Antibody Fv designs against a Rhizobiaceae DUF768 domain-containing protein

Target, DUF768 domain-containing protein: MAKTDWPKEPLTSETMKMLDRILREWCAEQDCEPSSEAAIVQAKALIDWFEFGVRDEAELARLLRDELTTKQS

Starting Fv, with heavy (HC) and light (LC) chains each numbered sequentially: VH: EVQLQQSGPELVKPGASVKMSCKASGYTFTDHDMHWVKQKPGQGLEWIGYIDPEDGKTKYNEKFKGKATLTSDKSSSTAYMELSSLASEDSAVYYCAREEYLFGRFYWGQGTLVTVSA VL: NIMMTQSPSSLAVSAGEKVTMSCKSSQSLLSDGSNINLLAWYQQKPGQSPKLLIYWASYRASGVPDRFTGSGSGTDFTLTISSVQAEDLAVYYCHQQYEGTTFGGGTKLEIK

Backbone model:
């Protein structure tokens, strides 16, 4: 059954640091604030991809910069 | 590990000023805004303002304009808050808190107790 | 200028009891683009600084016991503790960052 895949565990402190770093760098490139709508949409996308199984920092960062992927999700 | 070490308690007279510090470690100091929050004994949390340590830009809660002044020193990874013209209503614990980009989450210092006593 | 109102201001319960507390905002905290509510819950134990319990209204932070549950959307939010323990003695604050930053007035939980 899907017991181990459901429900998801809370993000670890180290995972939160990694995702925070990715989002910070993206926000710097976009010249946007963390509280902006764009940043919140990207934060949600990061969490969703991580929970879906994407664990690599470089791949998460790349996915965040693919606007077609972000818009379709 | 992220740590925010605040300066020790202050006992001051009405009308004086006090400057407290918040030394950051475990992360790149200039990457995150530093917020300051007031908590009077037995009362809630009240946001004072923030400073961006990268460029020194600040934003204040209107209530604290003229009362609080936020500064930082990149070389020592330390944020400062100065409170002026102290009165009894300024007696409180003052926290520094680092804002994370993810969720706008605060990571808090241990607080600095300021007591204004005649 | 989002106002946050918490209720009750205090309550006392016996260990093992269920506790529910409310947080209401003067405007919606729902981010339309992500369908995320920008509301967090913090726990402040006596003599300590606040600790994050819940973010985005319902997501539990790392290390937070699963007896803590956040719920609600828009302007009405709830923190529930399913079986209160002695170490849960604290003041609980809601916190919004939809526009600016505002804390609720807090709910003090005492254990009989």
């Amino acid at each position: 059954m899907a017991k181990t895949d459901w429900p998801k565990e809370p993000l670890t402190s180290e995972t939160m640091k990694m995702l925070d770093r990715i989002l910070r760098e993206w926000c710097a490139e976009q010249d946007c604030e963390p509280s902006s709508e764009a940043a919140i949409v990207q934060a949600k996308a990061l969490i969703d991809w991580f929970e879906f199984g994407v664990r690599d920092e470089a791949e998460l960062a790349r996915l965040l910069r693919d606007e077609l992927t972000t818009k379709q999700s | 590990e992220v740590q925010l070490q605040q300066s020790g308690p202050e006992l001051v007279k009405p009308g004086a000023s006090v400057k407290m510090s918040c030394k950051a470690s475990g992360y790149t100091f200039t990457d995150h805004d530093m917020h300051w929050v007031k908590q009077k004994p037995g009362q809630g949390l009240e946001w004072i303002g923030y400073i961006d340590p990268e460029d020194g830009k600040t934003k204040y809660n209107e209530k604290f304009k003229g009362k609080a002044t936020l500064t930082s020193d990149k070389s020592s990874s330390t944020a400062y808050m100065e409170l002026s013209s102290l009165a009894s209503e300024d007696s409180a614990v003052y926290y520094c808190a680092r804002e994370e980009y993810l969720f706008g989450r605060f990571y808090w210092g241990q607080g600095t107790l300021v007591t204004v006593s005649a | 200028n989002i106002m946050m109102t918490q209720s009750p201001s205090s309550l006392a319960v016996s260990a093992g009891e269920k506790v529910t507390m409310s947080c209401k905002s003067s405007q919606s905290l729902l981010s339309d683009g992500s369908n995320i509510n920008l509301l967090a819950w913090y726990q402040q134990k006596p003599g300590q600084s606040p600790k994050l319990l819940i973010y985005w209204a319902s997501y539990r932070a790392s290390g937070v016991p699963d007896r803590f549950t956040g719920s609600g959307s828009g302007t009405d939010f709830t923190l529930t503790i399913s079986s209160v323990q002695a170490e849960d003695l604290a003041v609980y604050y809601c916190h919004q960052q939809y526009e600016g930053t505002t804390f609720g007035g807090g709910t003090k939980l005492e254990i009989k």

All structures and binding effects are computed predictions, not measurements.

The first candidate changes HC Tyr101 to Met, LC Ser31 to Asn and LC Tyr55 to Pro. In the CDR-H3 loop, HC Tyr101 lies against target Leu23, Arg24, Cys27 and Pro34, its backbone hydrogen-bonded to Asp20. LC Ser31 hydrogen-bonds to target Glu37, and framework LC Tyr55 grazes Leu11. Affinity probably stays level with the starting design, which remains the incumbent. HC Met101 keeps tyrosine's contacts and adds target Ala39, while the Glu37 bond goes, so gains and losses may cancel.

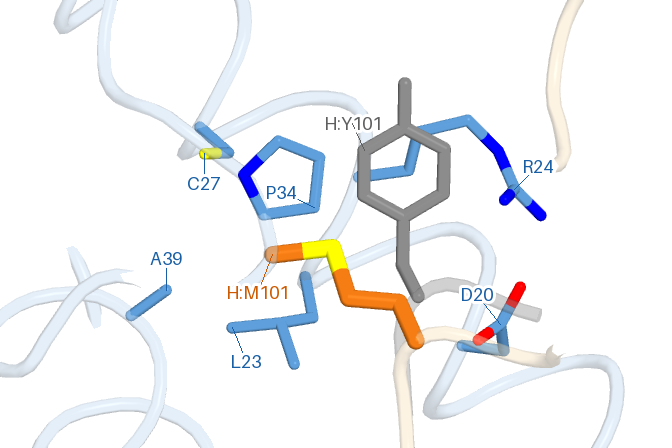
HC Tyr101 to Met near target Asp20, Arg24 and Pro34, with the old side chain gray, the new orange and target residues blue. In every panel, a dashed line is a polar contact in that particular model; some don't hold up in repeat predictions, and the text doesn't count them.

LC Leu38 to Ser replaces a CDR-L1 residue resting on target Ile40. This is probably a neutral change, and the incumbent stays. Serine scarcely reaches Ile40, suggesting that this hydrophobic contact contributes little here.

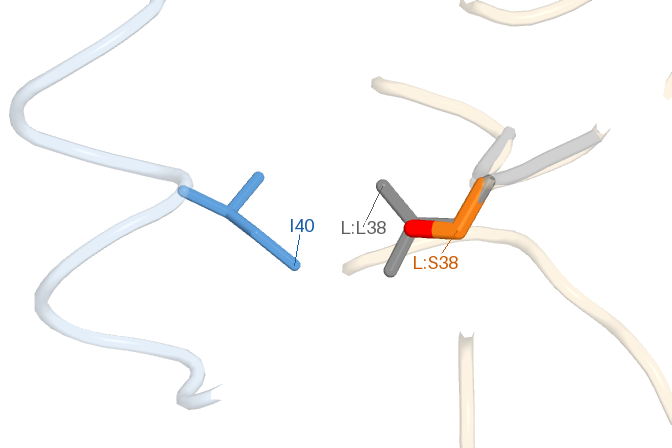
LC Leu38 to Ser beside target Ile40.

The next candidate combines HC Tyr101 to Trp, LC Gly33 to Lys and LC Leu38 to Ser. The glycine, in CDR-L1, bonds to target Glu37 through its backbone. The combination is predicted to improve binding and becomes the incumbent. HC Trp101 extends tyrosine's footprint to target Glu33, LC Lys33 lies against Glu37 without that backbone bond, and HC Glu99 gains a hydrogen bond to Ser35. The larger ring and the positive charge could both help, but their effects are not separated.

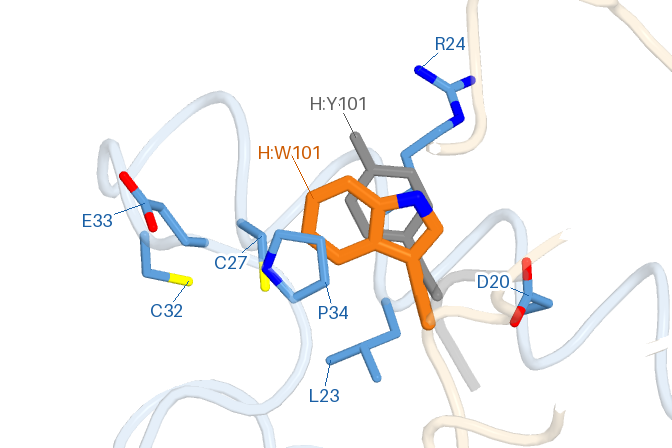
HC Tyr101 to Trp near target Arg24, Cys27, Glu33 and Pro34.

HC Phe103 to Met comes with LC Lys33 to Asn and LC Ser34 to Ile. The CDR-H3 phenylalanine covers target Leu11, Met16 and Ile47, the lysine meets Glu37, and the serine touches Val41. Together, these replacements are a predicted setback. LC Ile34 adds target Ile40, but HC Met103 retains only Met16, LC Asn33 makes only glancing contacts, and LC Ser31 loses its bond to Glu37. A looser hold on that glutamate may be part of the cost.

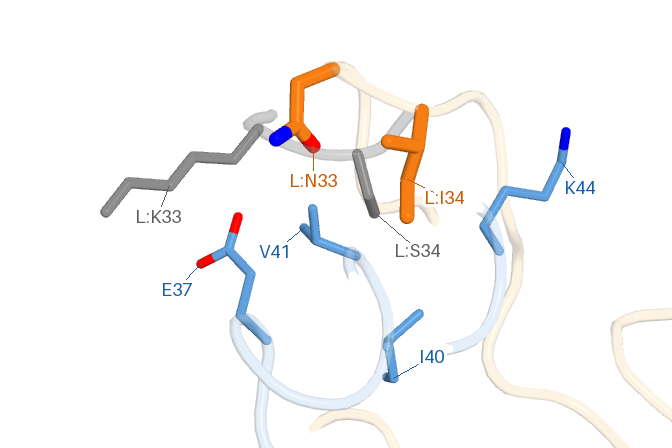
LC Ser34 to Ile and LC Lys33 to Asn near target Glu37, Ile40 and Val41.

LC Tyr98 to Arg alters a CDR-L3 position with no lasting target contact. The variant is expected to bind more strongly and takes over as incumbent. Arginine forms a salt bridge with target Glu37, so its reach and positive charge probably put an idle position to use.

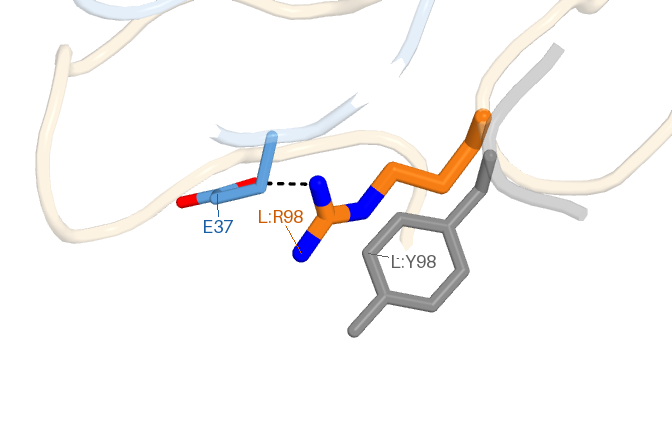
LC Tyr98 to Arg beside target Glu37.

LC Lys33 to Ile replaces a side chain now touching target Glu37 and Val41. Affinity probably sinks below the incumbent's. Isoleucine still meets Glu37 but loses Val41, and HC Phe103 leaves Leu11. Lysine's charge may suit this acidic neighbor even without a salt bridge.

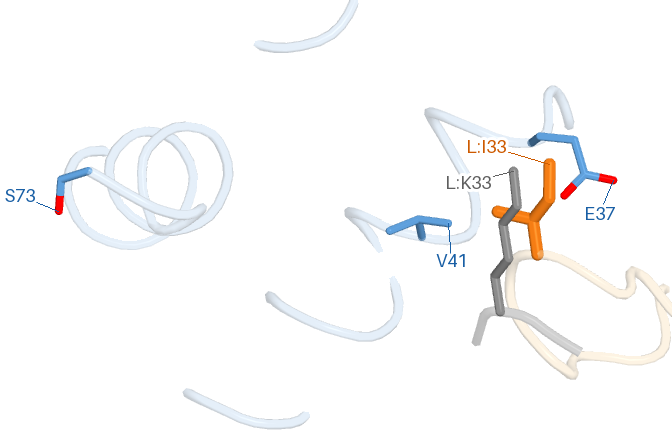
LC Lys33 to Ile near target Glu37 and Val41.

LC Tyr59 to Trp enlarges a CDR-L2 residue that only brushes target Lys44. The result is probably a better binder, and it becomes the incumbent. Tryptophan settles against target Trp6, Pro7 and Ile47. Covering this nonpolar surface apparently outweighs the lost contacts of HC Trp101 with Leu23 and LC Lys33 with Glu37.

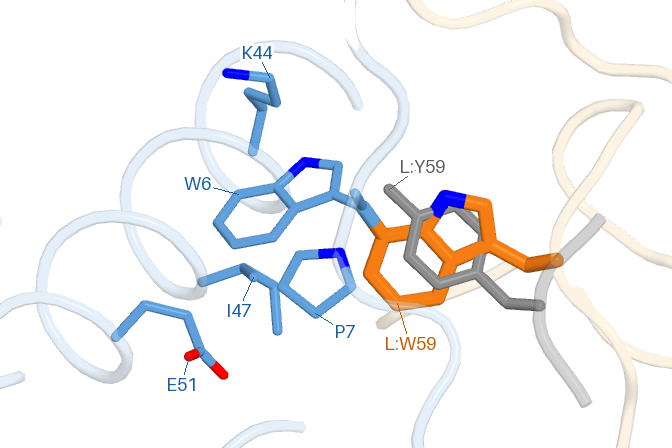
LC Tyr59 to Trp near target Trp6, Pro7, Lys44 and Ile47.

Another candidate changes LC Lys33 to Arg, LC Ile36 to Leu and LC Trp59 to Arg. The lysine touches target Val41, the CDR-L1 isoleucine Ile40 and Lys44, and the tryptophan Trp6, Pro7 and Ile47. The set weakens predicted binding and is dropped. LC Arg33 adds Glu37 and LC Leu36 keeps the same partners, while LC Arg59 trades the ring's contacts for a salt bridge with target Glu51. That trade is the likeliest cost, though it is not tested alone.

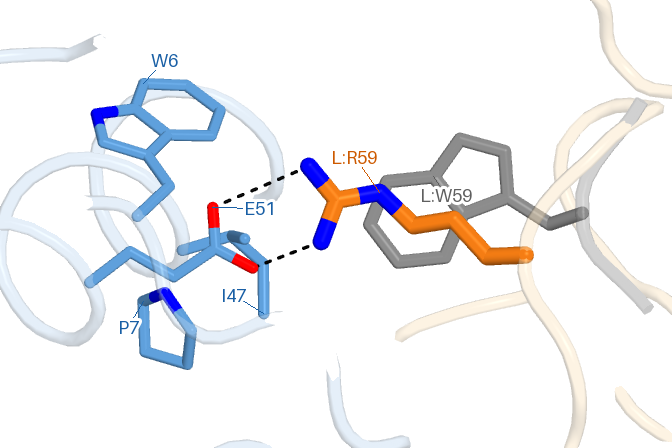
LC Trp59 to Arg near target Trp6, Pro7, Ile47 and Glu51.

LC Trp56 to Val shrinks a CDR-L2 residue lying against target Ala43. The replacement is neutral for modelled binding and is not kept. Valine has no stable contact, and CDR-H3 gains target Leu23 and Pro34 while giving up some contact with Met16 and Ile47. This shift may compensate for the missing ring.

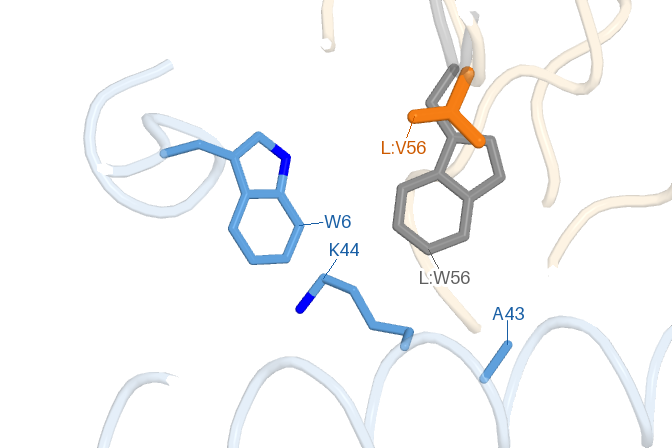
LC Trp56 to Val near target Ala43 and Lys44.

HC Phe103 to Ile is paired with LC Ala61 to Asn. The phenylalanine sits on target Met16 and Ile47, while the CDR-L2 alanine has no regular partner. This candidate is predicted to be a stronger binder and is the new incumbent. HC Ile103 keeps only Met16, and LC Asn61 skims Pro10 and Met16. Elsewhere, LC Tyr55 gains Met16, LC Lys33 regains Glu37, and LC Trp59 loses Trp6 and Pro7. These contacts do not clearly explain the gain.

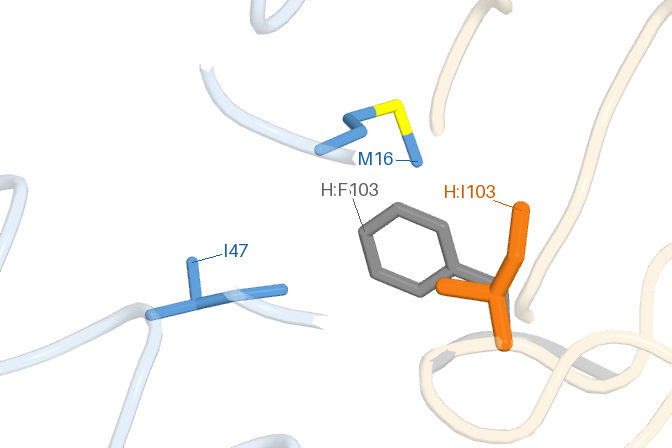
HC Phe103 to Ile near target Met16 and Ile47.

HC Glu99 to Ala, HC Trp101 to Leu and LC Arg98 to Tyr come together. The CDR-H3 glutamate hydrogen-bonds to target Ser35, the tryptophan spans Arg24, Cys27, Glu33 and Pro34, and the arginine pairs with Glu37. Affinity probably falls far below the incumbent's. The hydrogen bond and salt bridge disappear, and HC Leu101 gains Leu23 but misses Glu33. Undoing the favorable arginine likely accounts for some of the drop.

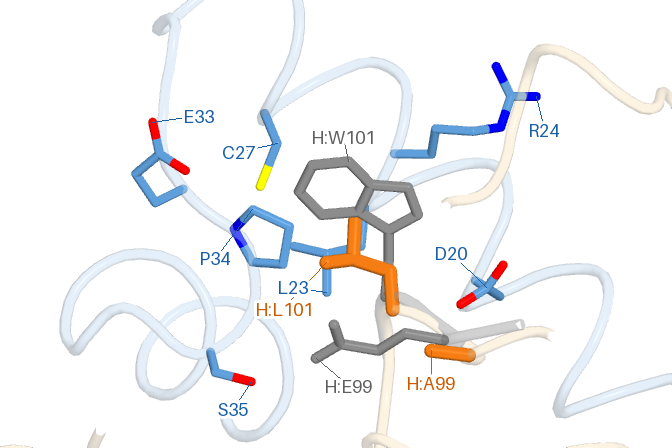
HC Trp101 to Leu and HC Glu99 to Ala near target Arg24, Glu33, Pro34 and Ser35.

HC Trp101 to Thr removes the same broad ring on its own. This is probably a worse binder than the incumbent. Threonine keeps the backbone bond to target Asp20 and touches Leu23 and Arg24, but appears too short for Cys27, Glu33 and Pro34.

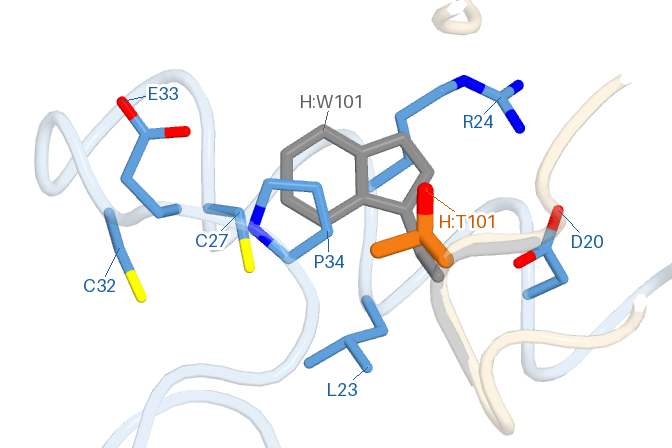
HC Trp101 to Thr near target Asp20, Arg24, Cys27 and Pro34.

HC Trp101 to His and LC Arg98 to Lys replace the ring reaching target Glu33 and the salt-bridge partner of Glu37. The pair is expected to weaken binding and is set aside. Histidine misses Glu33, and lysine makes no persistent contact. Charge alone seems insufficient for the bridge, which may need arginine's longer, forked side chain.

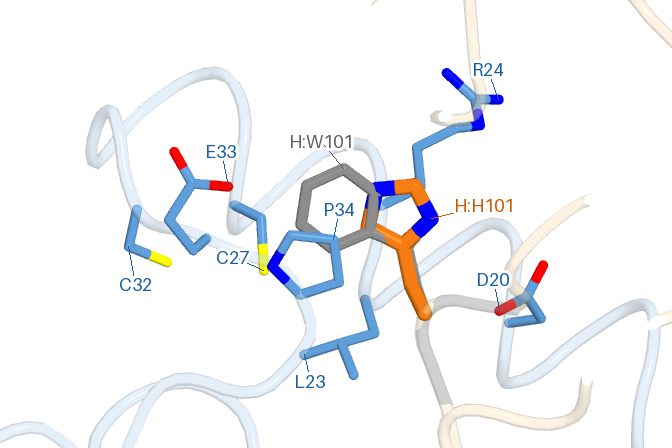
HC Trp101 to His near target Arg24, Cys27, Glu33 and Pro34.

LC Asn61 to Ser shortens a residue in faint contact with target Pro10 and Met16. The change is computed to be neutral, and the incumbent stands. Serine only grazes Pro10, so asparagine's amide is probably dispensable.

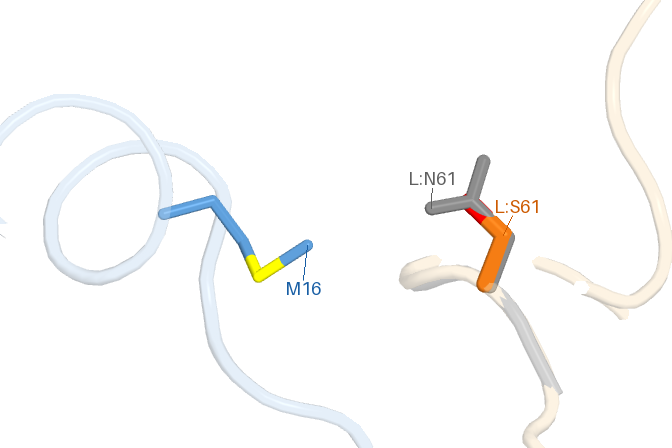
LC Asn61 to Ser near target Met16.

HC Trp101 to His returns, now with LC Ser38 to Leu. The tryptophan stretches from target Arg24 to Pro34, and the serine hardly meets Ile40. The candidate is predicted to bind far more weakly than the incumbent. Leucine restores the Ile40 contact, but histidine misses Cys27 and Glu33, and HC Glu99 loses its bond to Ser35. The smaller ring is a plausible cause, although leucine may also fit this altered interface poorly.

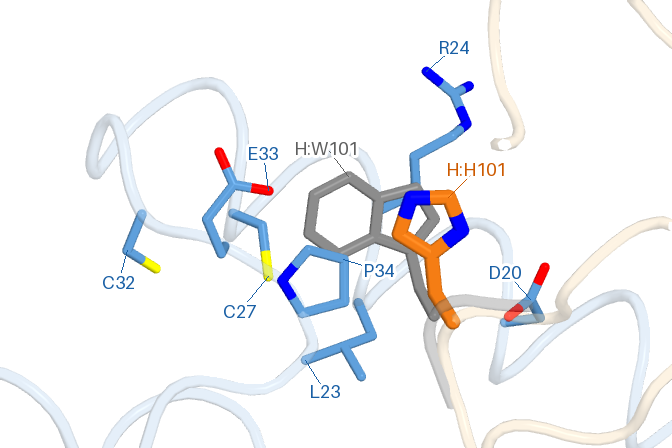
HC Trp101 to His near target Cys27, Glu33 and Pro34.

HC Asp33 to Lys joins LC Asn61 to Ser and LC Ser62 to Gln. The CDR-H1 aspartate brushes target Pro34, while the LC residues skim Pro10, Leu11, Thr12 and Met16 between them. Affinity probably stays level, leaving the incumbent in place. HC Lys33 forms a salt bridge with target Glu33, and LC Gln62 touches Thr12 and hydrogen-bonds to the Ser13 backbone. These bonds may gain little over contact with water.

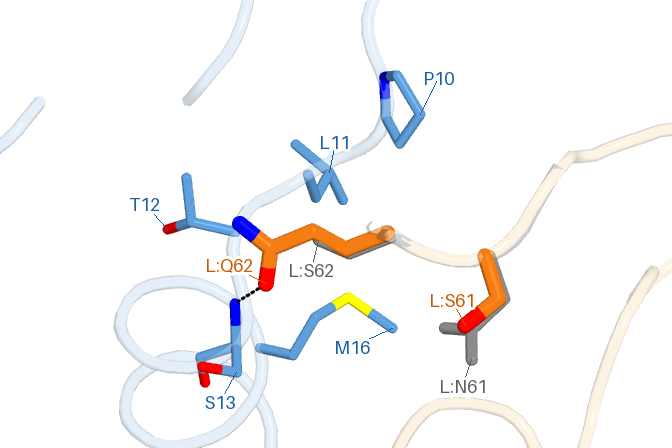
LC Ser62 to Gln and LC Asn61 to Ser near target Pro10, Thr12 and Ser13.

The best design carries HC Trp101 and Ile103 with LC Lys33, Ser38, Trp59, Asn61 and Arg98. It has a confidently modelled interface and is predicted to bind far better than the start.

Final sequence: VH: EVQLQQSGPELVKPGASVKMSCKASGYTFTDHDMHWVKQKPGQGLEWIGYIDPEDGKTKYNEKFKGKATLTSDKSSSTAYMELSSLASEDSAVYYCAREEWLIGRFYWGQGTLVTVSA VL: NIMMTQSPSSLAVSAGEKVTMSCKSSQSLLSDKSNINSLAWYQQKPGQSPKLLIYWASWRNSGVPDRFTGSGSGTDFTLTISSVQAEDLAVYYCHQQREGTTFGGGTKLEIK

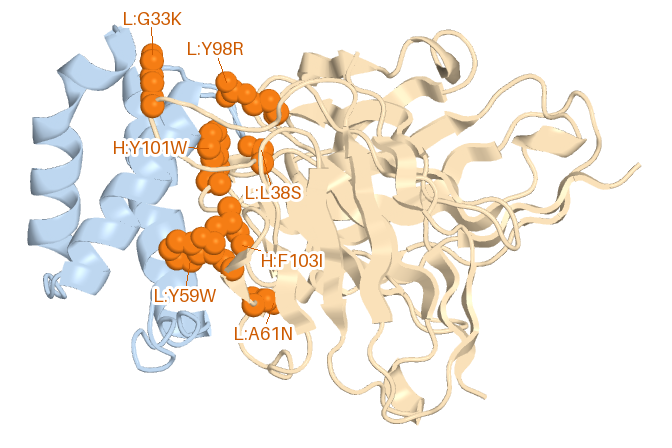
The whole final complex, with the target pale blue, the binder pale orange and side chains differing from the start as orange spheres.

Against this target, the predictions favor a large aromatic at HC 101, covering target Arg24, Cys27, Glu33 and Pro34. Target Glu37 is best served by arginine at LC 98, with lysine at LC 33 nearby. Tryptophan is favored at LC 59, beside target Lys44 and Ile47, and isoleucine at HC 103 is compatible with Met16. The modelled interface also rests on residues never varied: HC Asp31 pairs with target Arg24, and hydrophobic HC Leu102 covers Met16, Leu19, Ala43 and Ile47 while bonding to Asp20 through its backbone.

LC 56 and LC 61 tolerate the smaller side chains tried. The predictions argue against shrinking HC Trp101, removing the charge at LC 33 or giving up LC Arg98. They also discourage counting on every new salt bridge, since candidates that add one to target Glu51 or Glu33 show no predicted gain.